Editing a nanobody against corrinoid adenosyltransferase

The starting design is a nanobody with this sequence: EVQLVESGGGLVQPGGSLRLSCAASGGTSGIIIIGWFRQAPGKEREFVAAINRVSRTTAYADSVKGRFTISADNSKNTAYLQMNSLKPEDTAVYYCAKIDGFRDSDWGQGTLVTVSS

Its target is corrinoid adenosyltransferase: MGNRLSKLTTRTGDAGETGIAGNRRLSKFHPRIQAIGDVDELNCCVGVLRSHPLPAPLQPVLERIQQELFNLGGELAMPECHLINAEHVDALEAETDRFNASLPPLKDFVLPGGGAAAAAAHMARAVCRRAERSVWAAHAEEALRPALAQYLNRLSDLMFVFCRLLAREAAHDEVLWNKPAAPGSGHPATDGEQGE

Backbone model:
Amino acid sequence: MGNRLSKLTTRTGDAGETGIAGNRRLSKFHPRIQAIGDVDELNCCVGVLRSHPLPAPLQPVLERIQQELFNLGGELAMPECHLINAEHVDALEAETDRFNASLPPLKDFVLPGGGAAAAAAHMARAVCRRAERSVWAAHAEEALRPALAQYLNRLSDLMFVFCRLLAREAAHDEVLWNKPAAPGSGHPATDGEQGE
Amino acid sequence: EVQLVESGGGLVQPGGSLRLSCAASGGTSGIIIIGWFRQAPGKEREFVAAINRVSRTTAYADSVKGRFTISADNSKNTAYLQMNSLKPEDTAVYYCAKIDGFRDSDWGQGTLVTVSS
């Protein structure tokens, strides 16, 4: 069995290469390896987002997304393993529509800050957009199924909707805490920052 | 340290069935996607089926769709490959391994499946 599962540090990557399923070894600069790494980072960003207090409906959606991102990474490592399909892409579209329906139809108010949860959602959105670019770069080298990039594209839309929801919640909490206790205390004086 | 051990291989007639098991031991919390692979004599190792143990998402090679079913029992840390309607071309050594893009896969000894009249 050699050094199968013998220890965490194997040193097989010290020459600037790494293996993927099917015994293929690729440069660590290979676009597919870059895409795998970016999707992993995205999943970590979703994990950071989930560590914040969130409205209850968001947690099961984010849990499912983390499983799907792991599947996406697995398919990048083994393209024959079709783990991301049209139904997963369609589900992201449906969740985006569902959560967006609870937001104002126009961007007609500006929340003062993002808050920690909204900032984490913005990071996930930005990293998701980079992961999508990396999947396209990998596709240009060796073709991949369209669902992979489509999933990431739709996921960035959902993250933007979550950014809006979470920023709105932070402004609501801030408004409640700054309610005047006596005459002369004004909301604009204590909450005066506006997002641009 | 995680170990994946294959079992359930044997000799079976064409049209018969077998169920393979992939038992995981050790620190198994990081094993989410388990795949089955096979290697016939003189051939390259090929993908057969995979399952995400948490989401239950599955994938199959075209050559086995409709005949093979992958499943997982998380309480036993075991994945199964139910192989029905077996054909001589399914003869191979079958391996299980985690599918993850961050580390080299280590292959076990596998379990031999022979489909012969």

Numbering runs sequentially along each chain, not by an antibody scheme. The binder's CDR1 loop rests on target Phe70 and Leu83, CDR2 reaches Gln67, Asn71 and Cys81 to Leu83, and the framework covers Met78. CDR3 meets target Ile36, Asp40 and Gly74, with polar links to Thr12, Gly19 and Arg25. All structures and outcomes here are computed, not measured. Each round edits the best design so far, called the reference.

Is Ile32Lys/Ile99Leu predicted to weaken or strengthen association with the target? It weakens it greatly. In the reference, binder Ile32 lies against target Phe70 and binder Ile99 against Gly74, but the variant cannot be placed reliably. A charge beside the aromatic ring may be costly, though neither edit is tested alone.

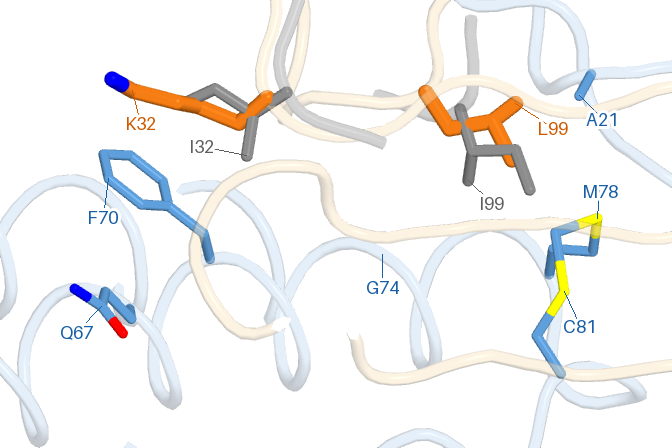
Ile32Lys/Ile99Leu near target Phe70 and Gly74, with old side chains gray, new ones orange and target residues blue. Here and below, any dashes link polar atoms that lie close in one sampled model; the description keeps to bonds found in a majority of the models.

Does Ile33Leu/Phe102Pro/Asp104Ser at least equal the reference in predicted binding? Yes, it roughly matches it, without replacing it. In a shifted pose, binder residue 33 adds target Asn71, while Pro102 keeps Ile36 but loses Asp40, and Ser104 gives up the aspartate's polar links. Gains and losses may cancel.

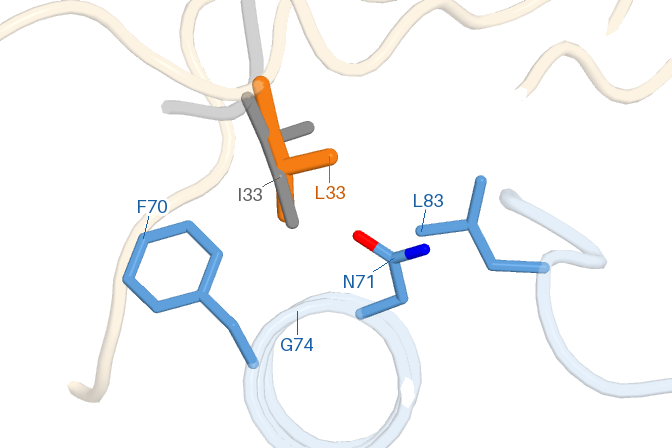
Ile33Leu beside target Phe70, Asn71 and Leu83.

Does Phe102Arg/Asp104Ser improve modelled recognition of the target? Yes, and it becomes the reference. In CDR3, Arg102 leaves target Ile36 but stays against Asp40, where a positive charge plausibly suits better than a phenyl ring. Binder Asp100 gains target Phe70. Ser104 only grazes target Gly19, so the aspartate's hydrogen bonds and salt bridge appear dispensable here.

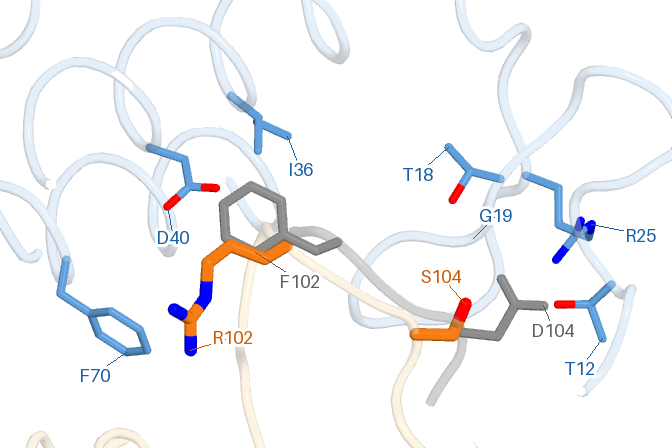
Phe102Arg/Asp104Ser with target Gly19, Arg25, Ile36 and Asp40.

What is the predicted binding outcome of Ile33Leu alone? An improvement, which is carried forward. This CDR1 residue keeps target Phe70 and trades Asn71, which it touches in the current reference, for Leu83. Leucine branches farther from the backbone and may fit better between these hydrophobic residues.

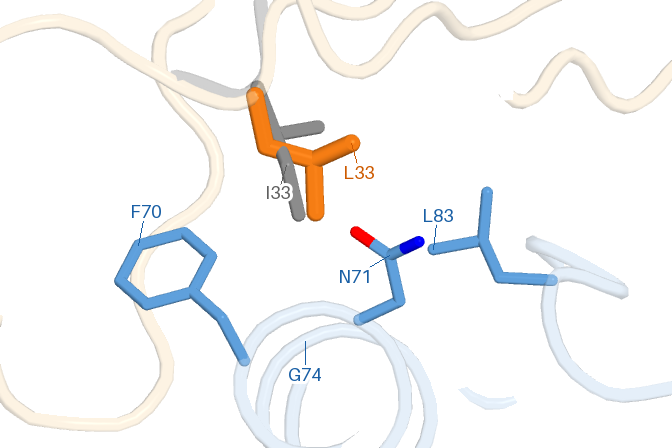
Ile33Leu among target Phe70, Asn71, Gly74 and Leu83.

For Val54Ile/Arg102Tyr/Ser105Asn, which way does predicted binding move? Downward, so the reference stays. Binder Ile54 loses target Gln67, Tyr102 hydrogen-bonds to Asp40, and Asn105 brushes Ile20, Ala21 and Met78. The pose shifts, and binder Asp100 leaves target Phe70. A neutral hydrogen bond may be a poor substitute for arginine's charge.

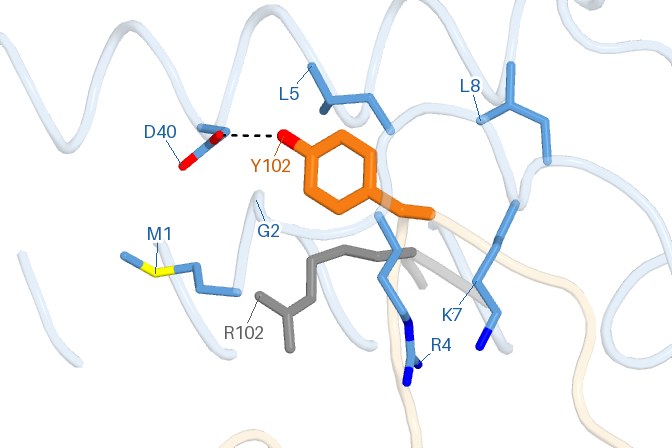
Arg102Tyr with target Leu5, Leu8 and Asp40.

With Ala59Leu/Gly101Ser/Ser105Ala, would the binder be expected to hold on more firmly? No, far less firmly, and no dependable pose emerges. In the reference, CDR2's Ala59 sits against target His82 and Leu83, while binder Gly101 and Ser105 make only light contact. Leucine might crowd that site, but the cause is unresolved.

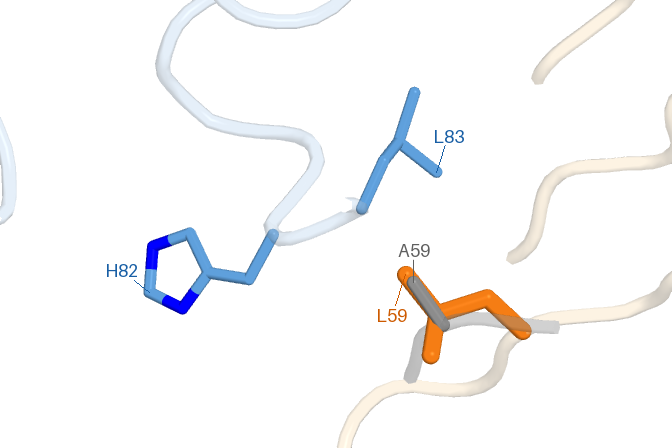
Ala59Leu beside target His82 and Leu83.

Does Asp100Glu/Gly101Leu/Ser104Val weaken or strengthen the modelled association? It weakens it. Binder Leu101 now presses on target Asp40 and Gly73, and Val104 on Ala21. However, the pose moves, and binder residues 99, 100 and 102 lose target Gly74, Phe70 and Asp40, respectively. The added bulk may displace CDR3 from more useful contacts.

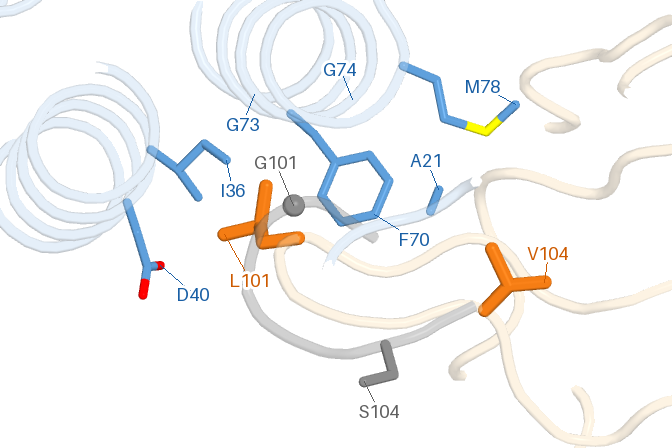
Gly101Leu/Ser104Val with target Ala21, Asp40 and Gly73.

Is Leu33Met predicted to bind at least as well as the reference? No, it falls far short. Binder Met33 retains target Phe70 and Leu83 and adds Asn71, so the contacts do not explain the drop. Perhaps the site prefers leucine's branched shape to a longer, more flexible chain.

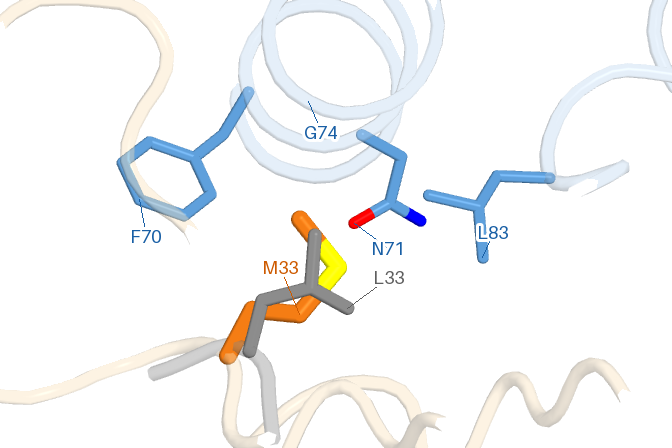
Leu33Met beside target Phe70, Asn71 and Leu83.

Does Leu33Thr/Ser55Arg/Ser104Pro improve predicted recognition? No, recognition worsens sharply, and the variant's placement is uncertain. Threonine offers less hydrophobic surface for target Phe70 and Leu83, and arginine adds bulk where binder Ser55 meets Gln67. Either could hurt, and neither can be separated from the proline introduced near target Gly19.

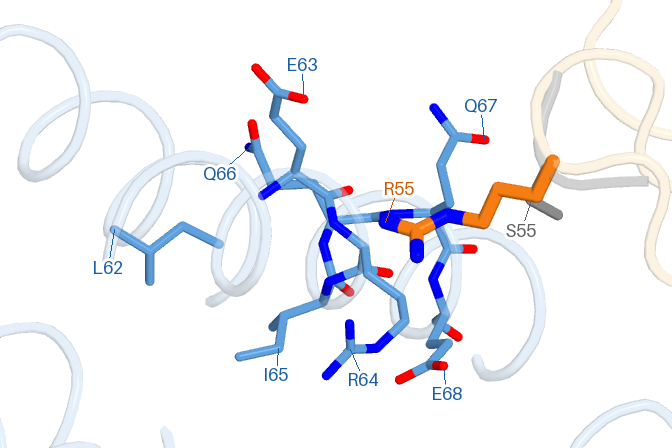
Ser55Arg near target Gln67 and Glu68, with the variant laid onto the earlier design's pose.

What does Asp100Asn/Arg102Tyr/Ser105Phe do to computed binding? It reduces it. Binder Phe105 settles against target Ala21 and Tyr102 stays on Asp40, but the pose shifts, with Asn100 losing Phe70 and Ile99 losing Gly74. Removing the positive charge beside target Asp40 is again a possible cause.

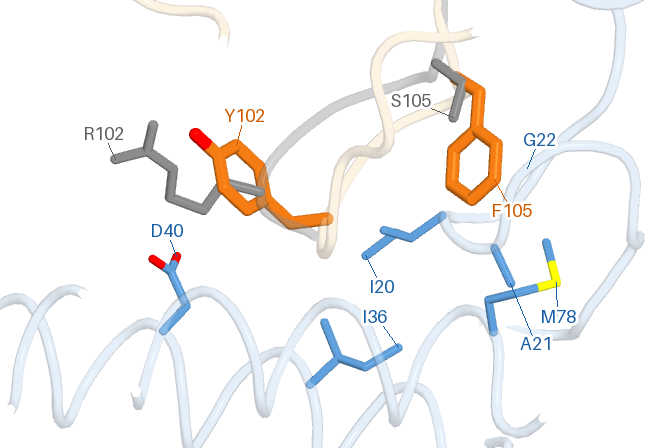
Arg102Tyr/Ser105Phe near target Ala21 and Asp40, with the old binder laid onto the new pose.

In which direction does Asp100Asn/Arg103Lys/Ser104Thr move predicted binding? Downward. Binder residues 103 and 104 skim target Gly19 both before and after, whereas residue 100 loses Phe70 in an altered pose. That points tentatively to Asp100Asn, although all three edits could affect the loop's shape.

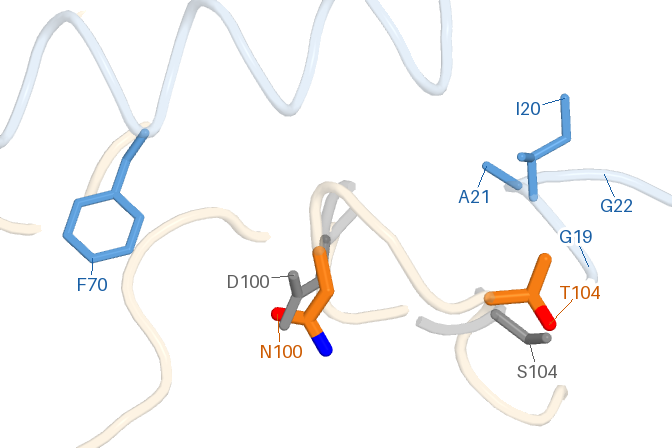
Asp100Asn/Ser104Thr with target Gly19 and Phe70.

Would Gly30Ser/Gly101Pro/Ser105Phe give a firmer predicted hold? Yes, and it becomes the reference. Binder Pro101 nestles against target Phe70, Gly73 and Gly74, where the helix's glycines plausibly leave room for its ring. Phe105 spreads over target Ala21, Gly22, Ala77 and Met78, while residue 30 still makes no lasting contact. Binder Leu33 gains Asn71, but Ile99 loses Gly74 and Asp100 loses Phe70, so those two contacts are evidently not essential.

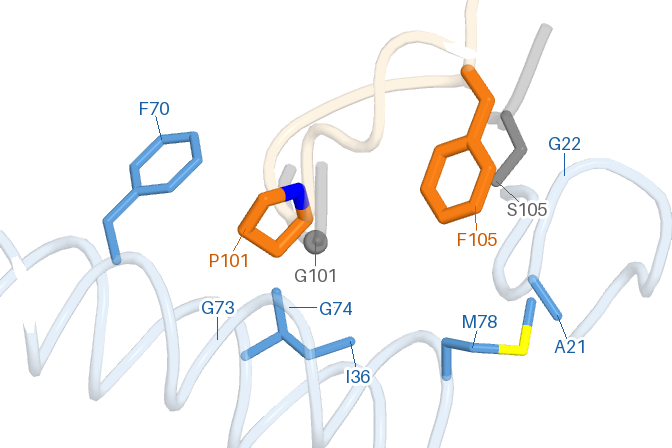
Gly101Pro/Ser105Phe with target Ala21, Phe70, Gly73, Gly74 and Met78.

Is Ser104Gly expected to weaken or strengthen association? It weakens it. Binder residue 104 swaps a glancing contact with target Arg25 for equally faint ones with Gly19 and Ile20, and binder Leu33 loses Asn71. With so little direct contact at stake, glycine may act by loosening CDR3.

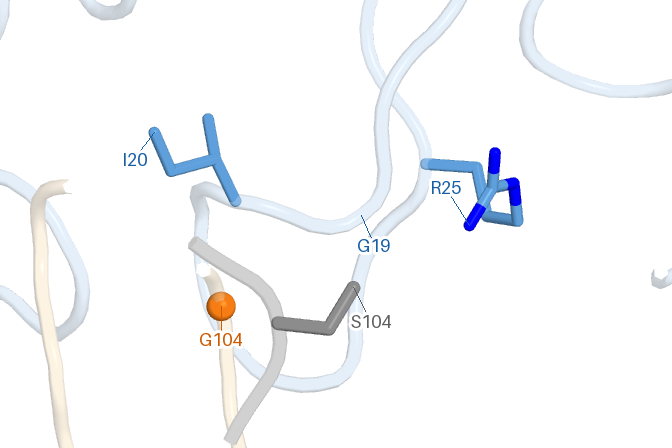
Ser104Gly near target Gly19, Ile20 and Arg25.

Does Val54Tyr/Ser104Pro/Phe105Leu reach the reference's level of predicted binding? Yes, it surpasses it and is carried forward. Binder Tyr54 keeps target Gln67, and Pro104 rests on Gly19. Leu105 covers less than phenylalanine did, but retains target Ala21 and forms a backbone hydrogen bond to Asn23. Binder Ile99 gains target Met78, Pro101 a backbone hydrogen bond with Ala21, and Arg102 a salt bridge with Asp40. A better-seated CDR3 is a reasonable inference, though no single edit can take the credit.

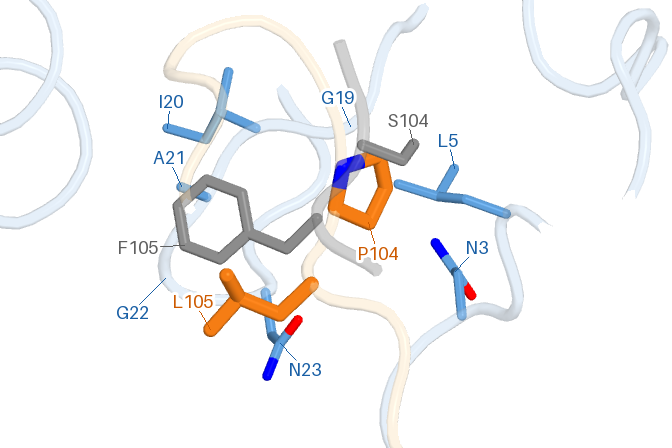
Ser104Pro/Phe105Leu with target Gly19, Ala21 and Asn23.

Does Pro101Asn/Arg103Tyr confer better modelled recognition? No, it becomes much worse. Both binder positions lose their backbone hydrogen bonds with target Ala21. Asn101 keeps target Gly73 but exchanges Phe70 and Gly74 for Ile36, and binder Arg102 loses its salt bridge with Asp40. These contacts seem to depend on a shared loop shape.

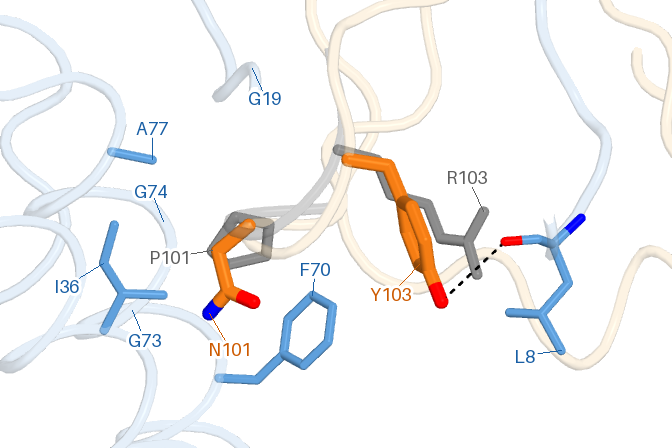
Pro101Asn/Arg103Tyr with target Gly19, Ile36, Phe70 and Gly73.

What is the computed binding outcome of Ala59Tyr/Pro104Arg/Asp106Tyr? A large reduction, with no trustworthy pose. In the reference, binder Ala59 lies against target Cys81, His82 and Leu83, Pro104 against Gly19, and Asp106 against Leu5. All three replacements are larger, so crowding is plausible, as is the loss of proline's stiffness.

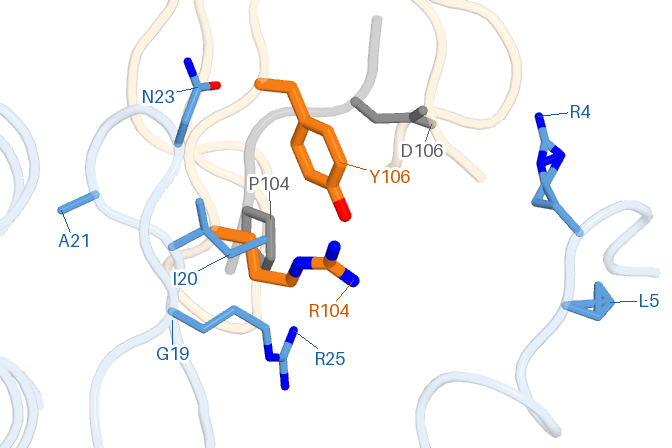
Pro104Arg/Asp106Tyr near target Leu5, Gly19 and Arg25.

The best design overall carries Gly30Ser/Ile33Leu/Val54Tyr/Gly101Pro/Phe102Arg/Asp104Pro/Ser105Leu and is predicted to bind far better than the start, with a confidently modelled interface. Its sequence is: EVQLVESGGGLVQPGGSLRLSCAASGGTSSIILIGWFRQAPGKEREFVAAINRYSRTTAYADSVKGRFTISADNSKNTAYLQMNSLKPEDTAVYYCAKIDPRRPLDWGQGTLVTVSS

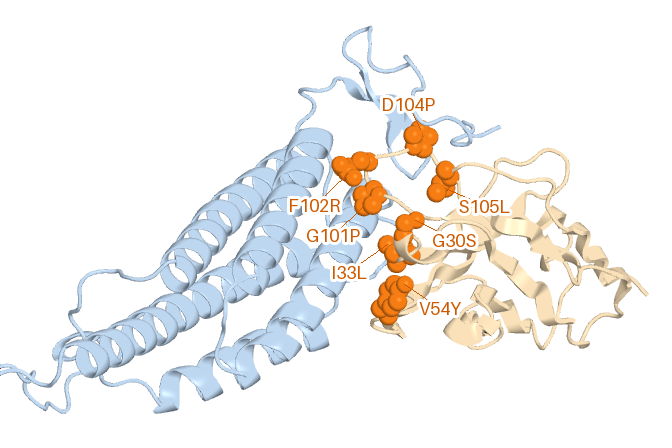
The whole final complex, with the target pale blue, the binder pale orange and side chains that differ from the start as orange spheres.

Against this target, the predictions favor hydrophobic cover for Phe70, Leu83 and Met78. Binder Ile32 and Leu33 share Phe70, Leu33 also reaches Leu83, and Phe37, Phe47 and Ile99 surround Met78. Nearby, binder Asn52 hydrogen-bonds to target Gln67 and Asn71. Leucine at 33 has the most direct support, outperforming both isoleucine and methionine in single edits.

In CDR3, mostly on the evidence of combined edits, the predictions favor proline at 101 against target Gly73 and Gly74, arginine at 102 opposite Asp40, and proline at 104 with leucine at 105 along Gly19 to Asn23, where backbone hydrogen bonds form. They argue against methionine at binder position 33 and glycine at 104 and, less certainly, against a charge at 32, bulk at 59, replacing Asp100, or trading Arg102 for tyrosine.